# Nanobody replacements against a helix-turn-helix protein

The target is a helix-turn-helix protein from Weeksellaceae.

Target sequence: MLVSDTQILKLPQILKDEGRINLIKEFYEDTGIPKAWFSNVKNQEKRGRAFHFTAGQIQVILKVYNIDANWIFGIGTNVYRSGNKRLEKSL

Starting nanobody (VHH) sequence: QLQLVESGGGLVQAGGSLRLSCTASGSADMMGWFRQGPGKEREFVAVIFVRDGSTYYVDSVKGRFTISRDNAKNTLYLQMNSLKSEDTAVYYCAALPSRDGRGFRYWGKGTRVTVSS

The predicted pose of the binder on its target:
């Protein structure tokens, strides 16, 4: 199980506990990641088959929920990007 | 157990290019480049998922940096183009050979990149 798998498996409940989503199924809908994909990643060791979240799925998750990539890859403790990143308008 | 050796760092003018290399002594499921600038925390730069070859970059380097891997040589590359002074850092190669979910556990000692104006 990759560190990115471990972090993403935790993430729907973290988002729900913090009120960023109301229902876990919203995570699947917002990201387009099927519930079955989560089951496959969660059970990869029990089933003896490696199954991982893809780089494309990671890109979607980071964008939709403003997640810190350092947290996904296990080198930072902040789940969310700093609040000082604003969408800047071109001038 | 897994050894990582970086090379290719140096002094370069802004707008210039460098190519970093990292030779691994064994296999990994994911490899990446990380950097630590002066007075800053270590940050993610780019990763490659070895199984499918897919990549992910921090926004600040998109379009300028390219991560790649030579499977036959077990060597990771970072092509850095259009270098800026803010790219000045020690660059670390890292690998995740373990499936235990604990993160990148094997790190090179780093290669220094200095971008001058």
């Amino acid at each position: 199980m990759l560190v990115s798998d471990t972090q993403i498996l935790k993430l729907p409940q973290i988002l729900k506990d913090e009120g960023r989503i109301n229902l876990i199924k919203e995570f699947y809908e917002d990201t387009g990641i099927p519930k079955a994909w989560f089951s496959n990643v969660k059970n990869q060791e029990k089933r003896g088959r490696a199954f991982h979240f893809t780089a494309g799925q990671i890109q979607v998750i980071l964008k939709v929920y403003n997640i810190d990539a350092n947290w996904i890859f296990g080198i930072g403790t902040n789940v969310y990007r700093s609040g000082n990143k604003r969408l800047e308008k071109s001038l | 157990q897994l050894q990582l050796v970086e090379s290719g760092g140096g002094l370069v003018q802004a707008g210039g290019s460098l190519r970093l290399s990292c030779t691994a002594s064994g296999s990994a499921d994911m490899m990446g480049w990380f950097r630590q600038g002066p007075g800053k925390e270590r940050e993610f730069v780019a990763v490659i998922f070895v199984r499918d070859g897919s990549t992910y970059y921090v926004d600040s380097v998109k379009g300028r940096f390219t991560i790649s891997r030579d499977n036959a040589k077990n060597t990771l590359y970072l092509q850095m183009n259009s270098l800026k002074s803010e790219d000045t850092a020690v660059y670390y190669c890292a690998a995740l050979p373990s499936r235990d979910g604990r993160g990148f556990r094997y790190w090179g000692k780093g290669t220094r990149v200095t971008v001058s104006s």

Every structure and outcome here is predicted, and none is measured.

## 1. Candidate M30H

The starting binder has no reliably modelled pose, so its M30 has no known partners. What verdict describes the effect of M30H on binding?

Prediction: Decline. The histidine variant also lacks a dependable pose, so contacts cannot explain the result.

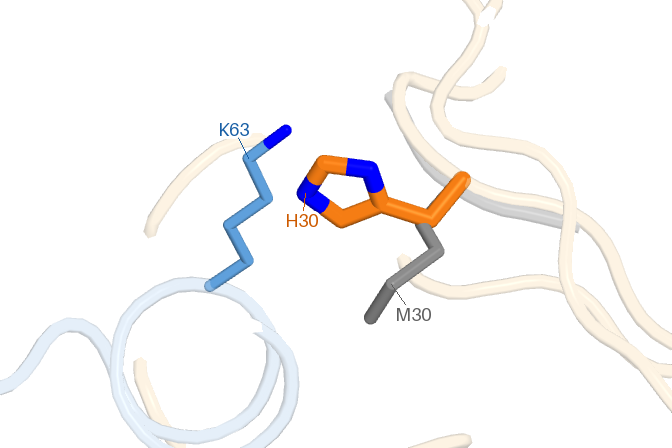
M30H near target K63, with the old binder laid onto the new pose, the old side chain gray, the new one orange and target residues blue. In every panel, a dashed line is a polar contact in that particular model; the text goes by what most predictions agree on, which may be fewer bonds.

## 2. Candidate M30L+F104W

Neither binder M30 nor F104 has assignable contacts. Does M30L+F104W hurt or help binding?

Prediction: It hurts. Placement remains uncertain, and neither replacement can be blamed individually.

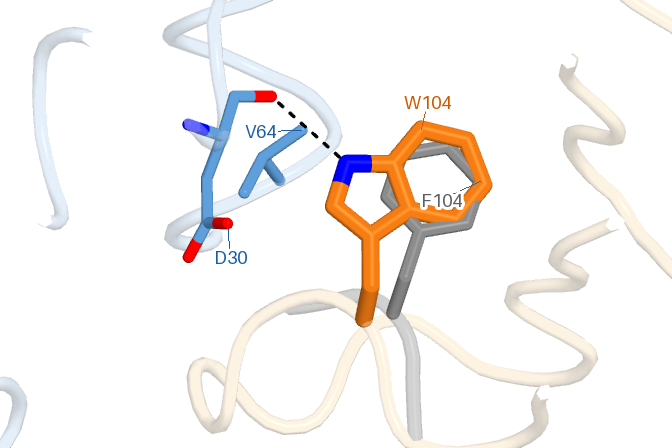
F104W near target D30 and V64, with the old binder laid onto the new pose.

## 3. Candidate D29I+V47F

The partners of binder D29 and V47 are likewise unknown. Can D29I+V47F out-bind the parent sequence, the best design so far?

Prediction: No, it falls short. No trustworthy complex emerges to suggest why.

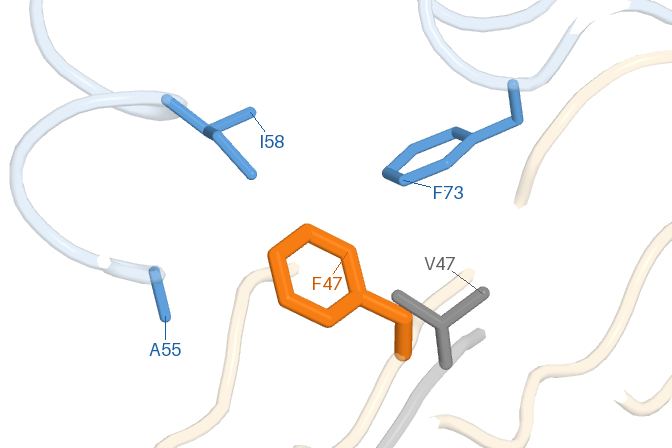
V47F with target A55, I58 and F73.

## 4. Candidate S54G

Binder S54 has no established contacts. What does S54G do for binding?

Prediction: Improvement, and a large one. The binder now adopts a credible pose, although G54 only grazes target A55. Glycine may relieve crowding or permit a backbone turn that serine disfavors. S54G joins the parent sequence.

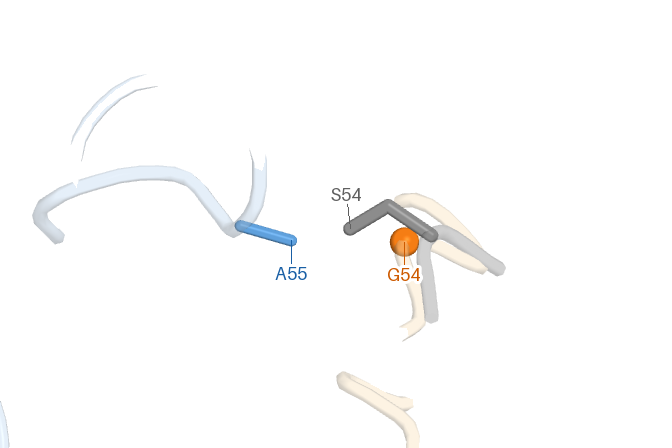
S54G with target A55.

## 5. Candidate M30I

Binder M30 rests against target L2 and F73. Does M30I help binding or hurt it?

Prediction: It hurts greatly. The pose becomes unreliable. In this parent sequence, flexible methionine may fit the hydrophobic patch in a way that branched isoleucine cannot.

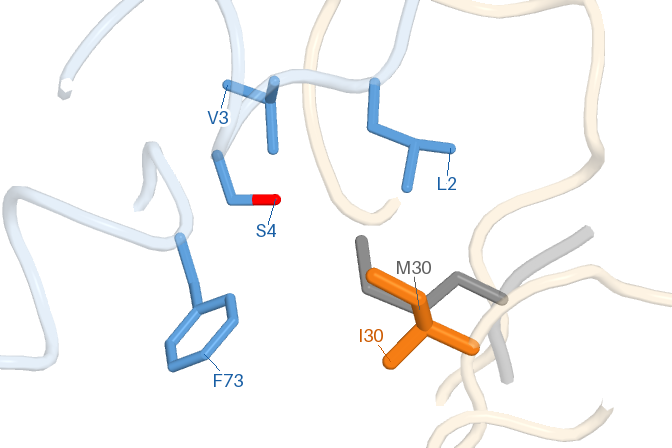
M30I with target L2, V3, S4 and F73.

## 6. Candidate G101E

The backbone of binder G101 hydrogen-bonds to target T6 and to the backbone of target M1. Can G101E out-bind the parent sequence?

Prediction: No, it falls short. E101 keeps the M1 bond and leans on that residue, but loses the T6 bond and approaches target E45. Binder M30 and F49 also lose contact with target L2. Repulsion between the glutamates and disturbed packing may both contribute.

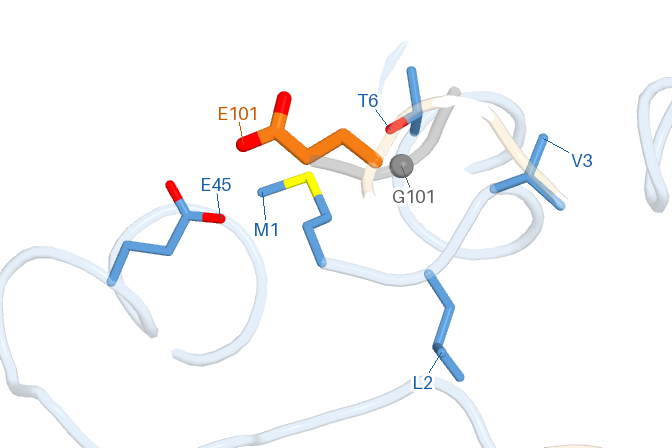
G101E with target M1, L2, V3, T6 and E45.

## 7. Candidate M30F

M30F puts an aromatic ring where the binder's methionine meets target L2 and F73. Which word sums up the effect on binding?

Prediction: Decline, a steep one. The binder can no longer be placed with confidence. As with isoleucine, hydrophobicity alone seems not to replace methionine's fit.

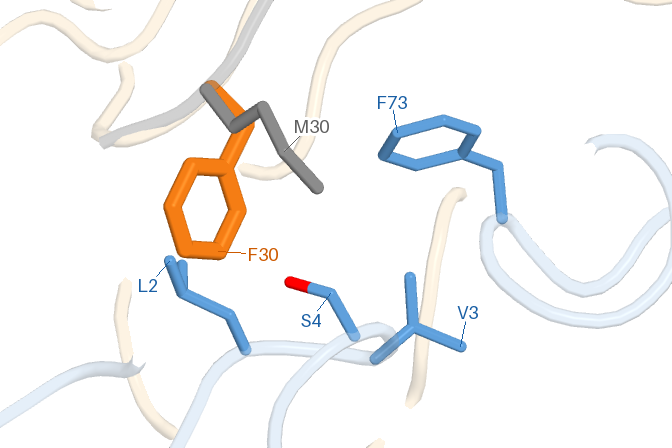
M30F laid onto the earlier design's pose, with target L2, V3, S4 and F73.

## 8. Candidate T55I

Binder T55 lightly brushes target A55. Does T55I hurt or help binding?

Prediction: It hurts. I55 makes the same marginal contact, while binder M30 loses its packing against target L2. The larger side chain may shift the binder without gaining anything locally.

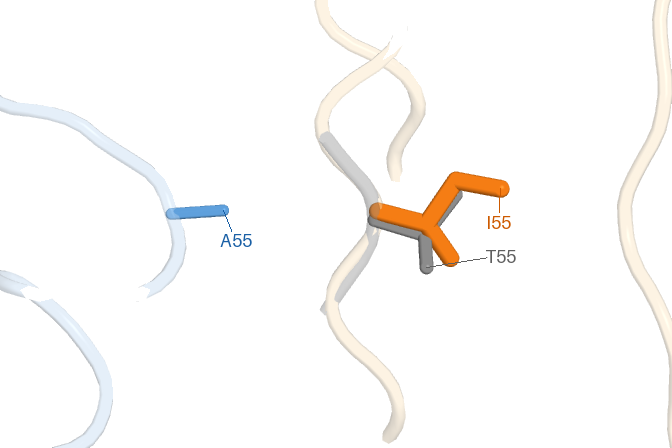
T55I with target A55.

## 9. Candidate L96V

Binder L96 lies against target L2 and V3. Can L96V bind more tightly than the parent sequence?

Prediction: No, it falls far short. No dependable pose remains, perhaps because valine is too short to reach these residues.

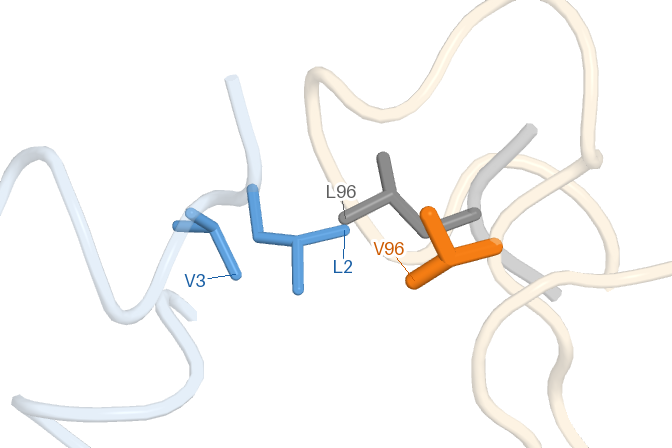
L96V with target L2 and V3.

## 10. Candidate M30I+L96D

Binder M30 contacts target L2 and F73, and binder L96 contacts target L2 and V3. What verdict describes the binding consequence of M30I+L96D?

Prediction: Improvement, by a wide margin. Both new residues touch target L2, and D96 hydrogen-bonds to the backbone of target V3. Binder F34 now meets target F73, while binder S98 rests on target L2 and bonds backbone to backbone with target M1.

Since M30I alone does badly, L96D makes the difference when I30 is present, plausibly by anchoring the target's N-terminal backbone. Whether I30 itself helps is unknown. Both replacements are carried forward.

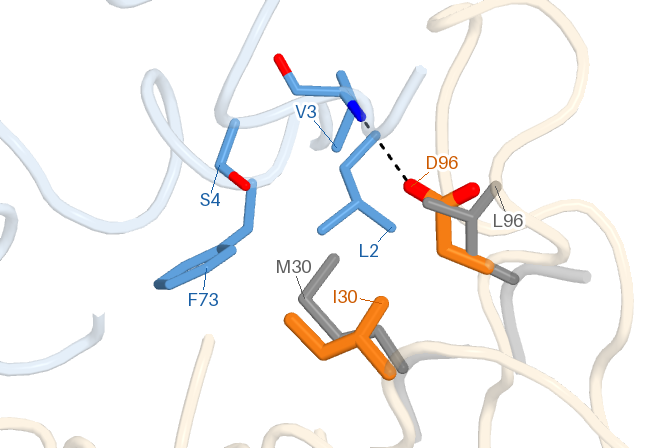
M30I+L96D with target L2, V3, S4 and F73.

## 11. Candidate G101E

In the new parent sequence, binder G101 shares a backbone hydrogen bond with target M1. Does G101E help or hurt binding here?

Prediction: Neither. E101 has no persistent target contact, yet the candidate fares about the same. The bonds from binder D96 and S98 may make this position less important. G101 stays.

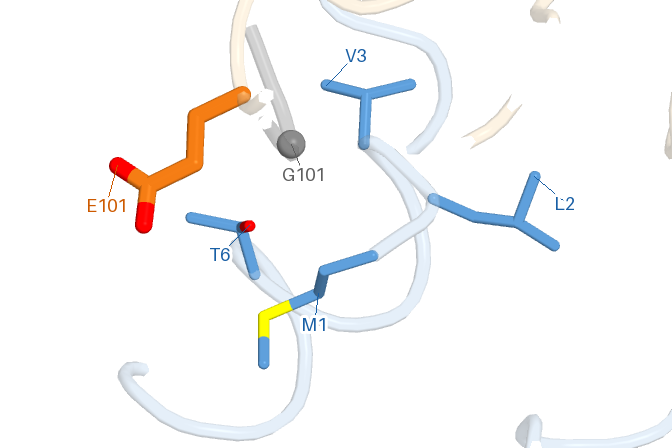
G101E with target M1, L2, V3 and T6.

## 12. Candidate R99E

Binder R99 only skims target M1 and E45. Can R99E out-bind the parent sequence?

Prediction: Yes, it can. E99 forms a backbone-to-backbone hydrogen bond with target M1. No salt bridge appears, so the benefit may come from how the loop settles. R99E is kept.

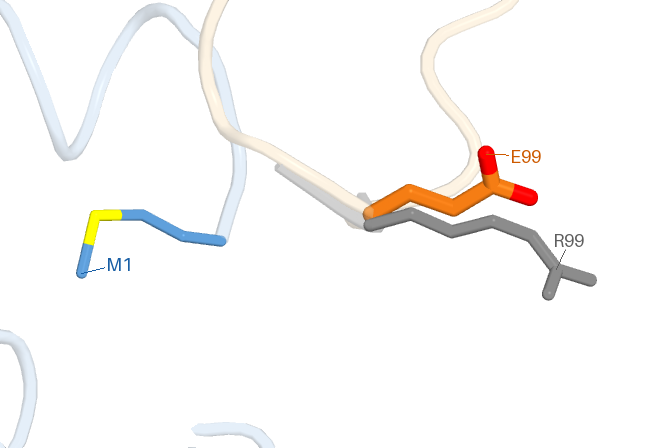
R99E with target M1.

## 13. Candidate E99H+G101F

The backbones of binder E99 and G101 both bond to target M1, and G101 also bonds to target T6. How does E99H+G101F affect binding?

Prediction: Decline, and a severe one. The pose becomes uncertain. Bulky phenylalanine may distort the loop, but its effect cannot be separated from histidine's.

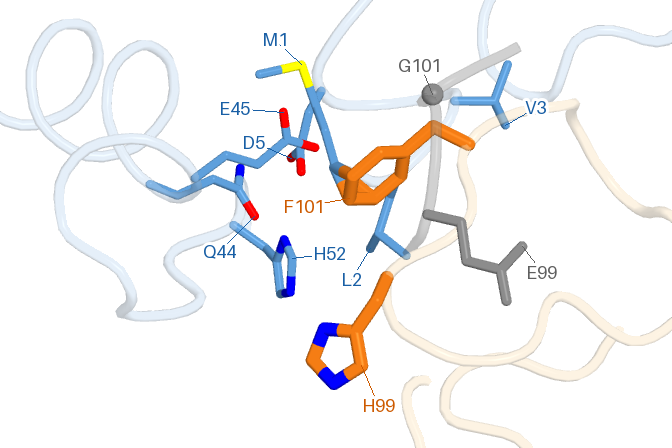
E99H+G101F with target M1, L2, V3, D5, Q44, E45 and H52.

## 14. Candidate G103M

Binder G103 makes glancing contact with target V3. Does G103M hurt or help binding?

Prediction: It hurts badly. No reliable complex remains. The position may lack room for a side chain or need glycine's backbone freedom.

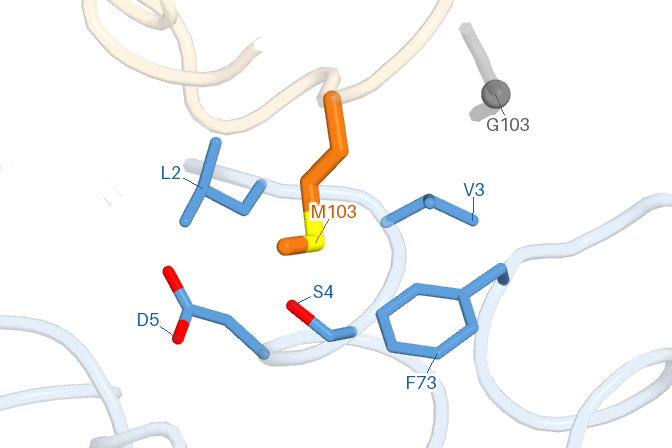
G103M laid onto the earlier design's pose, with target L2, V3, S4, D5 and F73.

## 15. Candidate D96V

Binder D96 touches target L2 and hydrogen-bonds to the backbone of target V3. Can D96V out-bind the parent sequence?

Prediction: No, it falls far short. The binder loses its well-defined placement. Valine's side chain cannot accept a hydrogen bond, which supports an anchoring role for aspartate.

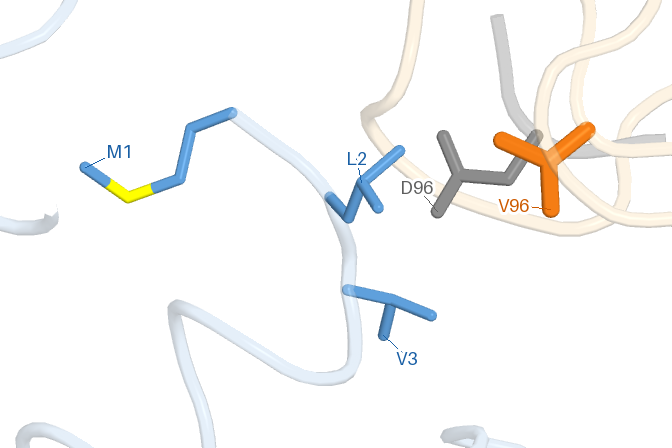
D96V with target M1, L2 and V3.

## 16. Candidate S98D+G101F

Binder S98 contacts target L2 and bonds to the target M1 backbone through both its backbone and its hydroxyl. Binder G101 bonds to target M1 and T6. Which word captures the effect of S98D+G101F on binding?

Prediction: Decline, a large one. D98 has no lasting contact, F101 merely brushes target M1 and L2, and binder D29 loses its hydrogen bond to target H52. The broken network probably explains the drop, though neither replacement is tested alone.

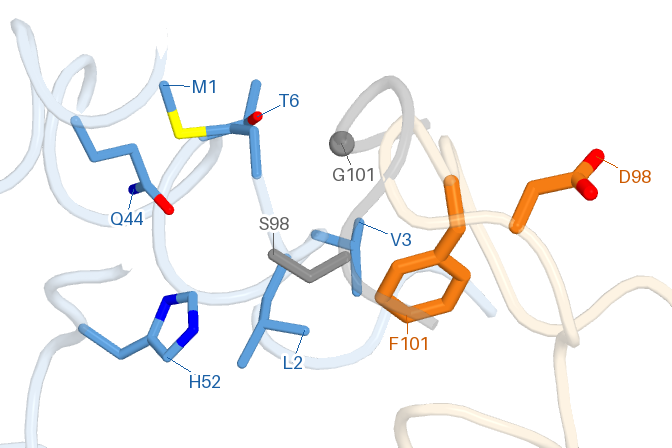
S98D+G101F with target M1, L2, V3, T6, Q44 and H52.

## 17. Candidate D52P+D96E

Binder D52 just reaches target T54, while binder D96 touches target L2 and bonds to the target V3 backbone. Does D52P+D96E help or hurt binding?

Prediction: It hurts. P52 has no stable contact, while E96 keeps aspartate's interactions and adds packing against V3. Binder D29 and G101 lose their bonds to target H52 and T6, respectively, and binder F104 no longer rests on V3. The longer glutamate or the rigid proline may displace neighboring loops.

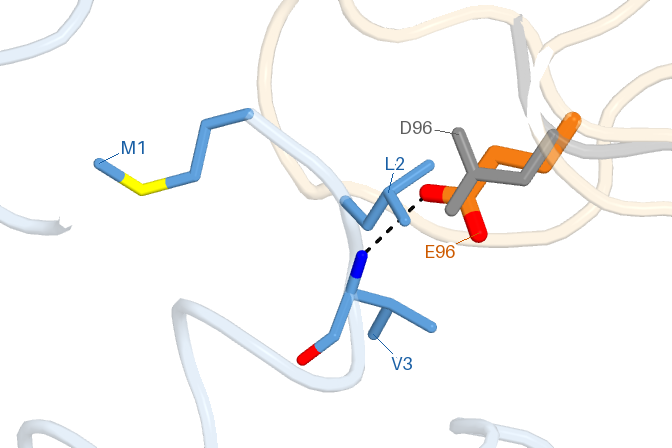
D96E with target M1, L2 and V3.

## What the target wants

The best design overall is M30I+S54G+L96D+R99E, with a confidently modelled interface and far better predicted binding than the start.

Final sequence: QLQLVESGGGLVQAGGSLRLSCTASGSADIMGWFRQGPGKEREFVAVIFVRDGGTYYVDSVKGRFTISRDNAKNTLYLQMNSLKSEDTAVYYCAADPSEDGRGFRYWGKGTRVTVSS

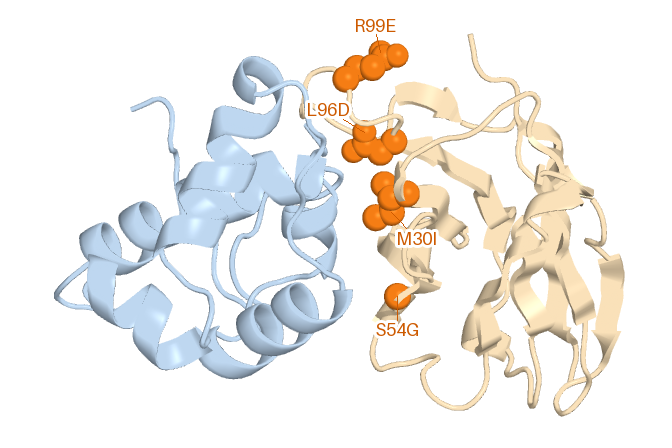
The whole final complex, with the target pale blue, the binder pale orange and side chains that differ from the start as orange spheres.

The predictions favor a binder that hydrogen-bonds to the target's N-terminal backbone. Aspartate at binder position 96 engages target V3, while binder S98 and the backbones of E99 and G101 hold target M1. Binder I30 covers target L2, but is favored only alongside D96.

The modelled interface also has a broad hydrophobic face. Binder F34, F44, V47, Y56 and F104 surround target F73, binder F49 meets target A55 and I58, and binder W107 meets target I75. Binder D29 hydrogen-bonds to target H52, and binder D59 forms a salt bridge with target R81. These positions appear to suit their nonpolar or acidic side chains, though none is varied alone.

The predictions also favor glycine at binder positions 54 and 103, and nothing tried improves on it at 101. They argue against valine at 96, phenylalanine at 30, isoleucine at 55, and combined replacements that disrupt the binder loop around target M1.